Target: carrier domain-containing protein from Streptomyces

Target sequence: MFNGAANEAFSDVDGISRVIGAEMGDILSRVPLTPDEDFAASGGDSLRAVDLINRLVDRWHPVEGDAAERLRAALVTAVFDQATPGHLAAVVVAESRPPAT

Starting minibinder sequence: DDEMDAILKILSAAAEMLEPDISEKQLKKIFVFLLDLASYLKKYYEKTGDNEDKVDTLDDVIEWLEELERKDKPGDPDDIKFAIDLLIKVLRQ

Every structure and binding outcome here is a computer prediction, not a measurement.

## Mutant 1

Q: Binder K29, in helix 2, rests against target F80 and hydrogen-bonds to the backbone of target D81. Will K29→Y let the modelled binder engage the target more strongly?

A: No, far less strongly, so the starting design remains the running best. The tyrosine touches target A40 and F80 but loses the backbone bond, and binder K25 loses its hydrogen bond and salt bridge to target D81. The bulky ring may unsettle this edge of the interface.

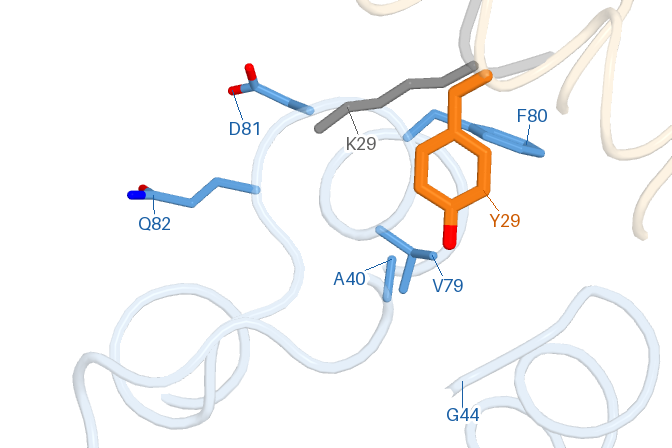
K29→Y near target F80 and D81, with the old side chain gray, the new one orange and target residues blue. These views use one predicted model apiece and draw its polar contacts as dashes; the discussion ignores those that don't recur across predictions.

## Mutant 2

Q: Binder A13 touches target A73 and V76, binder Q26 grazes target T77, F80 and D81, and binder K29 meets F80 and D81. Briefly, how do A13→M, Q26→M and K29→I together change predicted binding?

A: They erode it severely and are dropped. No reliable bound arrangement emerges, so contacts cannot show which mutation is responsible.

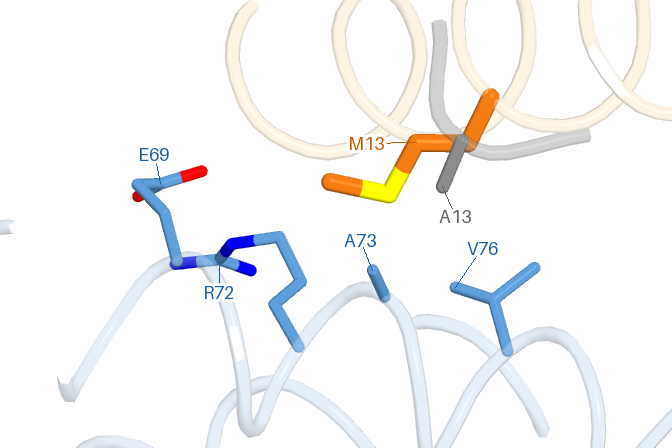
A13→M beside target E69, R72, A73 and V76.

## Mutant 3

Q: Binder F33, in helix 2, lies against target S46, V50 and F80, and its backbone hydrogen-bonds to S46. Is F33→Q predicted to strengthen or weaken binding?

A: It is predicted to weaken it greatly, so F33 stays. The binder cannot be placed with confidence. A polar amide is probably a poor substitute for a ring on this largely hydrophobic patch.

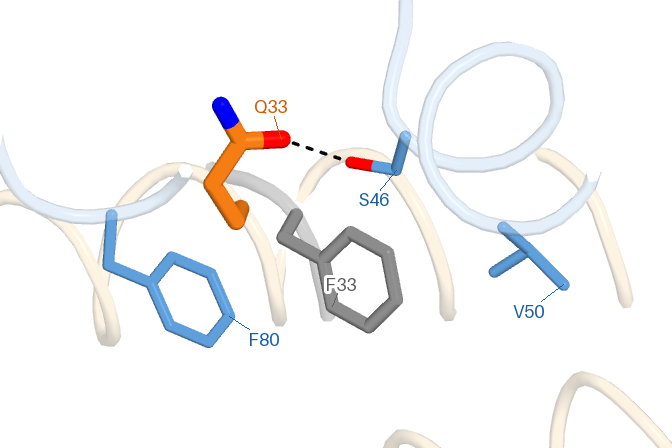
F33→Q with target S46, V50 and F80.

## Mutant 4

Q: Leucine keeps binder position 33 hydrophobic where phenylalanine meets target S46, V50 and F80. In what direction, if any, would F33→L move predicted binding?

A: Sharply downward, and the running best stands. Leucine reaches only target F80, and the backbone bond to S46 disappears. Hydrophobicity alone seems insufficient without the ring's breadth to span the patch.

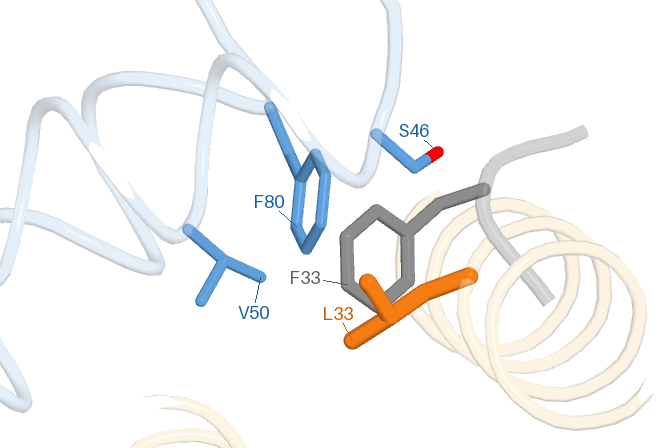
F33→L with target S46, V50 and F80.

## Mutant 5

Q: Binder M17 touches target V76, T77 and F80, binder I30 touches F80, and binder F33 spans target S46, V50 and F80. Will M17→F, I30→R and F33→L let the modelled binder engage more strongly?

A: No, less strongly, and none is kept. Binder F17 moves to target E69, R70 and A73, binder R30 touches target V76 and hydrogen-bonds to T77, and binder L33 meets target S46 and F80. Thinner coverage of F80 may matter, though the mutations' effects cannot be separated.

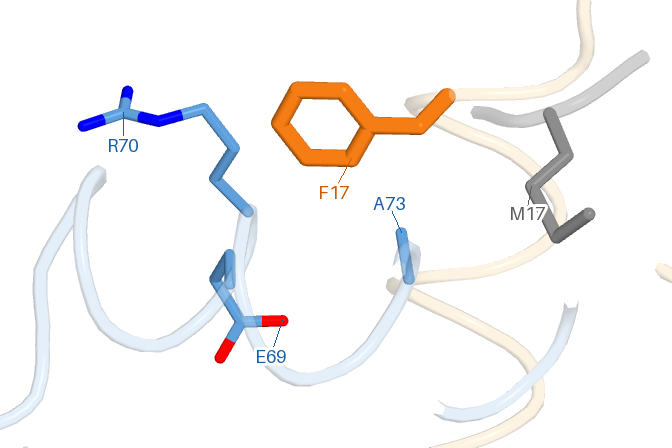
M17→F near target E69, R70 and A73, with the old binder laid onto the new pose.

## Mutant 6

Q: Binder A14, in helix 1, only brushes target V76 and F80. How does A14→G change predicted binding?

A: It erodes binding, so alanine stays. Glycine still skims target V76, while binder K25 loses its links to target D81. The local contacts explain little, but glycine's flexibility may loosen the helix.

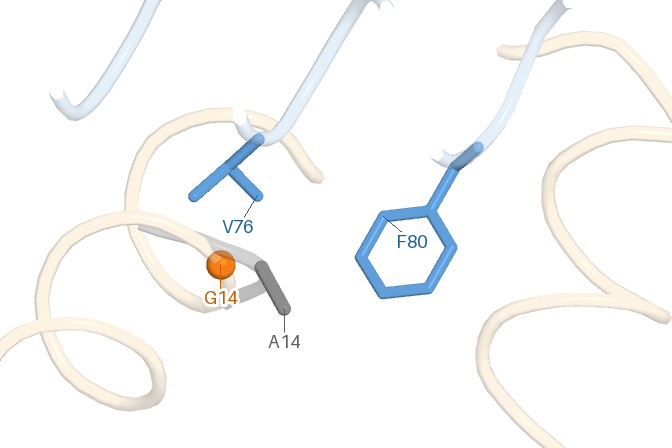
A14→G beside target V76 and F80.

## Mutant 7

Q: Along binder helix 1, I7 touches target V50, I10 touches target V50, I53 and V76, and A13 touches target A73 and V76. Is combining I7→R, I10→L and A13→L predicted to strengthen or weaken binding?

A: It is predicted to weaken it greatly, and all are discarded. The modelled complex is too uncertain to interpret. Added charge and altered shapes might spoil a hydrophobic fit, but no single mutation can be blamed.

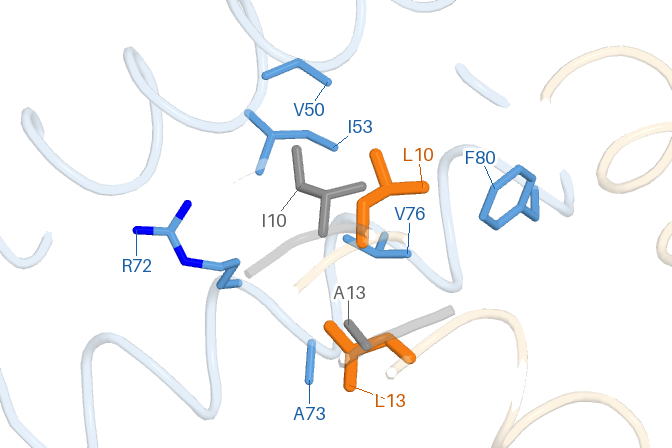
I10→L and A13→L among target V50, I53, A73 and V76.

## Mutant 8

Q: Binder K9, in helix 1, forms a salt bridge with target E64 and lies against the like-charged target R72. Which way, if any, would K9→A move predicted binding?

A: Downward, so lysine stays. Alanine still touches target R72 but cannot pair with E64. The salt bridge apparently outweighs any repulsion from the arginine.

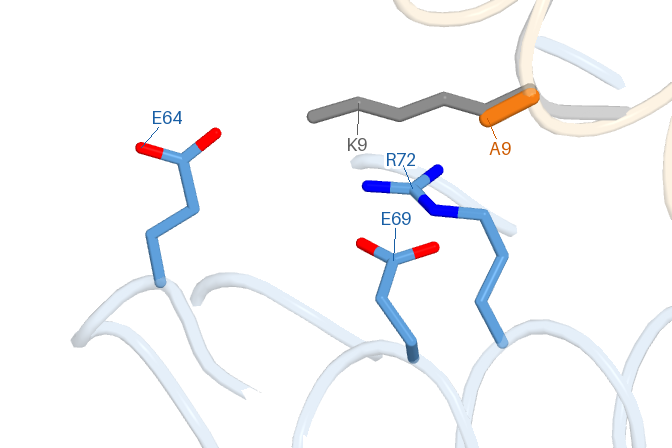
K9→A near target E64, E69 and R72.

## Mutant 9

Q: Binder I7 meets target V50, binder A13 meets target A73 and V76, and binder F33 meets target S46, V50 and F80. Will I7→V, A13→G and F33→L let the modelled binder engage more strongly?

A: No, far less strongly, and the running best is unchanged. No dependable placement is found. Each side chain shrinks, though F33→L, very damaging alone, could be enough to explain the result.

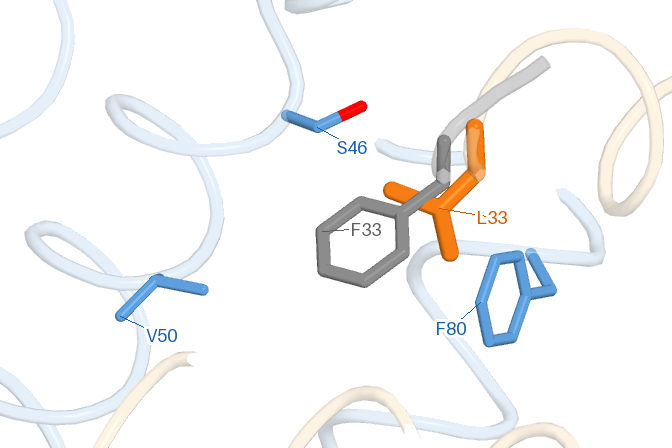
F33→L facing target S46, V50 and F80.

## Mutant 10

Q: Binder Y40, in helix 2, leans on target L47. Briefly, how does Y40→I change predicted binding?

A: It boosts binding, and this mutant becomes the running best. Isoleucine touches target D45 and L47, binder I7 also reaches L47, and the backbone bond to target S46 passes from binder F33 to L37. A side chain less bulky than tyrosine may let the helices settle better here.

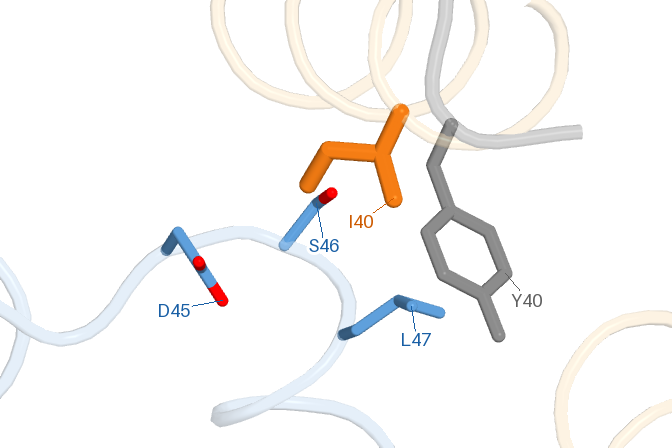
Y40→I beside target D45, S46 and L47.

## Mutant 11

Q: Binder K29 still touches target F80 and bonds to the backbone of D81. Is K29→N predicted to strengthen or weaken binding?

A: Neither; predicted binding stays about the same, and K29 is retained. Asparagine touches target F80 and hydrogen-bonds to that residue's backbone instead. One backbone bond seems to substitute for the other.

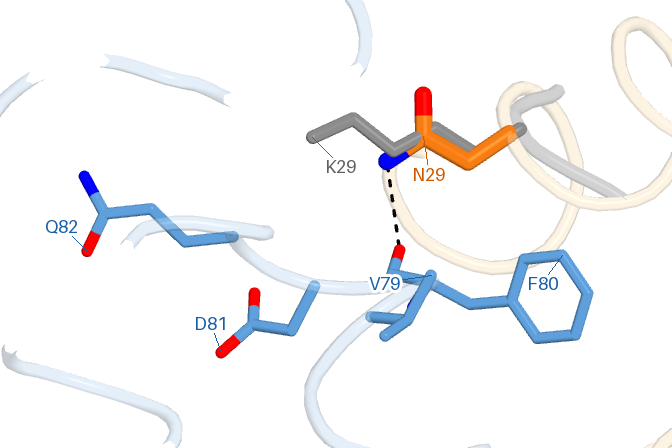
K29→N near target V79, F80 and D81.

## Mutant 12

Q: With I40 in place, binder F33 still covers target S46, V50 and F80. In what direction, if any, would F33→L now move predicted binding?

A: Steeply downward, so F33 stays. This time the binder has no trustworthy position on the target. The gain at position 40 apparently cannot make up for losing the ring.

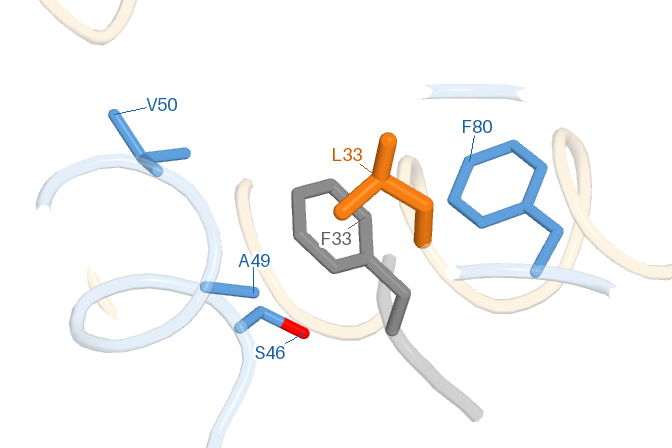
F33→L among target S46, A49, V50 and F80.

## Mutant 13

Q: In the running best, binder K9 forms salt bridges with target E64 and E69 and touches R72. Will K9→Y let the modelled binder engage more strongly?

A: No, less strongly, and it is dropped. Tyrosine lies against target R72 and V76 without the salt bridges, and binder F33 loses target V50. As with alanine, packing does not seem to replace the positive charge.

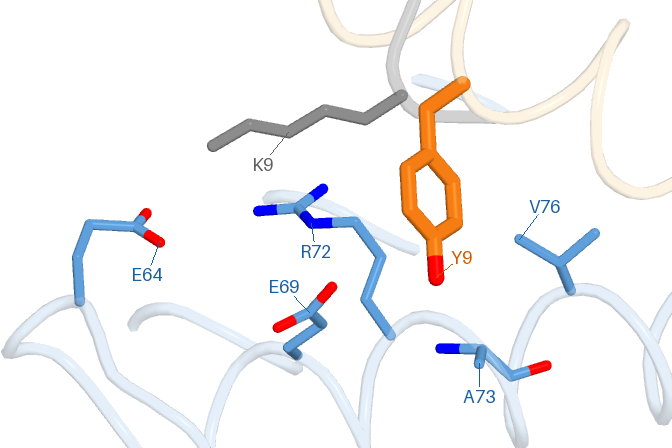
K9→Y near target E64, E69, R72 and V76.

## Mutant 14

Q: Binder A6 skims target V50 and N54, binder K9 pairs with target E64 and E69, and binder D36 hydrogen-bonds to target S46. In short, how do A6→V, K9→E and D36→E change predicted binding?

A: They erode it severely, and none is kept. Valine meets target V50 and N54 more fully, and binder E36 keeps the S46 bonds, but binder positions 9 and 25 lose their salt bridges. Charge reversal near the target's glutamates is a plausible cause, though it is not tested alone.

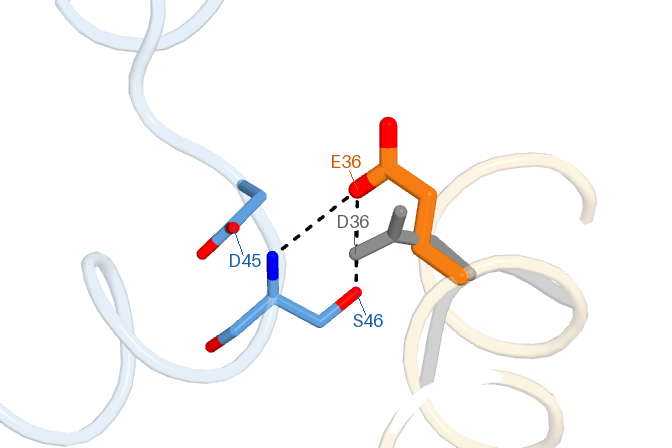
D36→E beside target D45 and S46.

## Mutant 15

Q: Binder D36, in helix 2, hydrogen-bonds to the side chain and backbone of target S46, close to the like-charged target D45. Is D36→S predicted to strengthen or weaken binding?

A: It is predicted to weaken it, so D36 stays. Serine still bonds to the side chain of target S46 but loses the backbone bond and the packing. That grip probably matters more than relieving the repulsion.

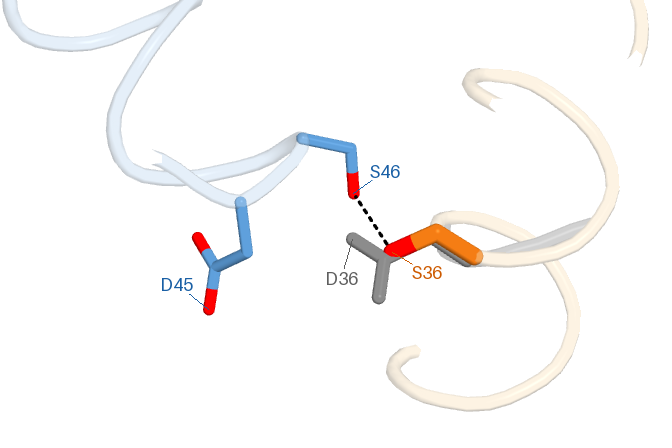
D36→S beside target D45 and S46.

## Mutant 16

Q: Binder A13, in helix 1, touches target V76 in the running best. Which way, if any, would A13→D move predicted binding?

A: Upward, and D13 joins I40 in the running best. Aspartate forms a salt bridge with target R72 while touching A73 and V76. It seems short enough to fit against this target helix while supplying a complementary charge.

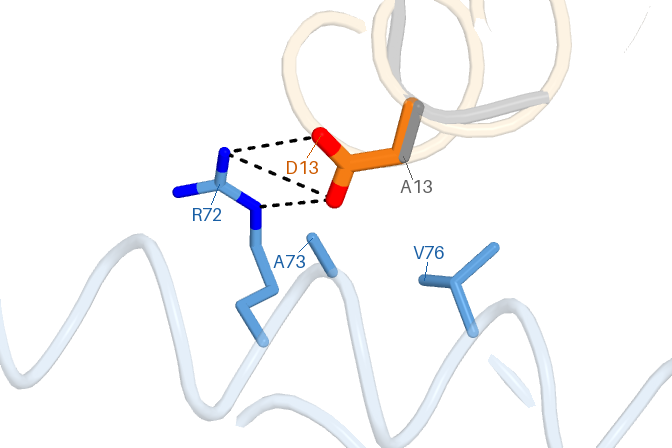
A13→D with target R72, A73 and V76.

## Mutant 17

Q: Binder M17, in helix 1, now rests on target T77 and F80. Will M17→I let the modelled binder engage more strongly?

A: No, about as strongly, and methionine stays. Isoleucine keeps target T77 and trades F80 for V76, apparently an even exchange of hydrophobic contact.

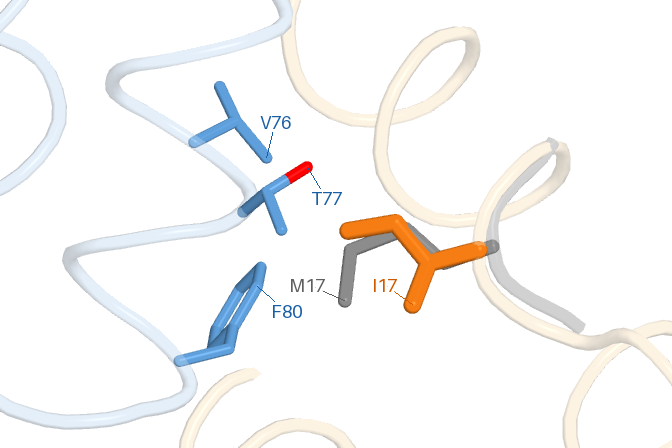
M17→I near target V76, T77 and F80.

## Mutant 18

Q: With D13 present, binder K29 still meets target F80 and the backbone of D81. Briefly, how does K29→N change predicted binding here?

A: It leaves binding about as it is, and K29 remains. Asparagine again touches target F80 and bonds to its backbone, suggesting that either polar side chain can serve this edge.

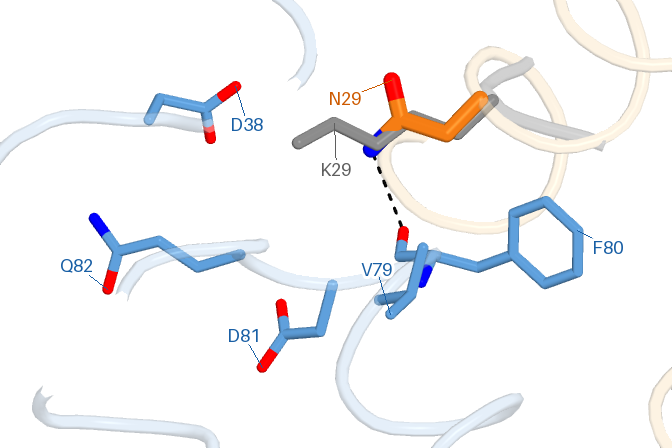
K29→N near target F80, D81 and Q82.

## Mutant 19

Q: Binder I40 touches target L47, while binder D1, in a loop, and E63, in helix 3, make no lasting target contact. Is combining D1→S, I40→K and E63→D predicted to strengthen or weaken binding?

A: It is predicted to strengthen it, and all three enter the running best. Lysine touches target D45 and L47 and forms a salt bridge with D45, although binder I7 loses L47. Binder S1 and D63 still lack steady target contacts, so the bridge is the likeliest explanation, but no mutant isolates it.

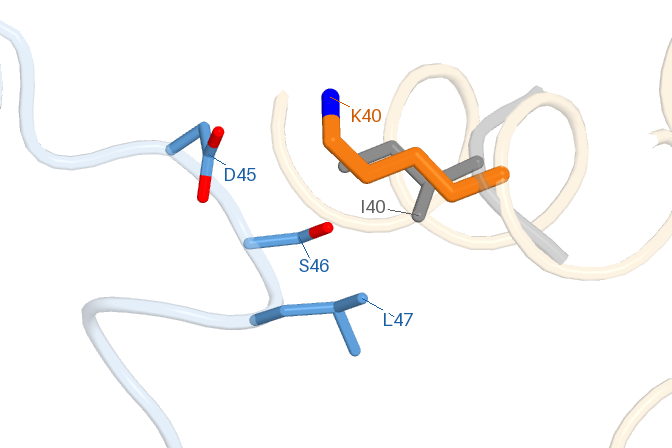
I40→K beside target D45, S46 and L47.

## What this target wants

The overall best is mutant 19, which carries D1→S, A13→D, Y40→K and E63→D relative to the start. It is predicted to bind far better than the starting design, with a confidently modelled interface.

Final sequence: SDEMDAILKILSDAAEMLEPDISEKQLKKIFVFLLDLASKLKKYYEKTGDNEDKVDTLDDVIDWLEELERKDKPGDPDDIKFAIDLLIKVLRQ

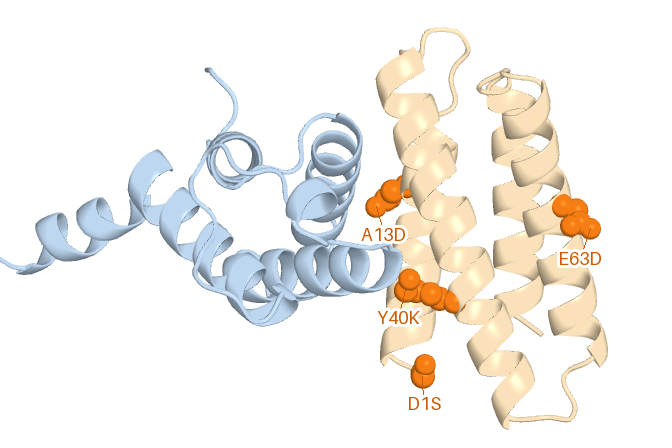
The whole final complex, with the target pale blue, the binder pale orange and side chains that differ from the start as orange spheres.

The predictions favor a hydrophobic center, with binder I7, I10, M17, I30 and F33 covering target V50, I53, V76 and F80. Phenylalanine at binder position 33 is the clearest preference, whereas position 17 also accepts isoleucine.

Around that center, they favor complementary charges: binder K9 with target E64, binder D13 with target R72, binder K25 with target D81 and, probably, binder K40 with target D45. They also favor aspartate at binder position 36 to hydrogen-bond to target S46, and lysine or asparagine at 29 to reach the target's backbone.

In the binder, the predictions argue against leucine or glutamine at 33, tyrosine at 29, glycine at 14, serine at 36 and any loss of the positive charge at 9.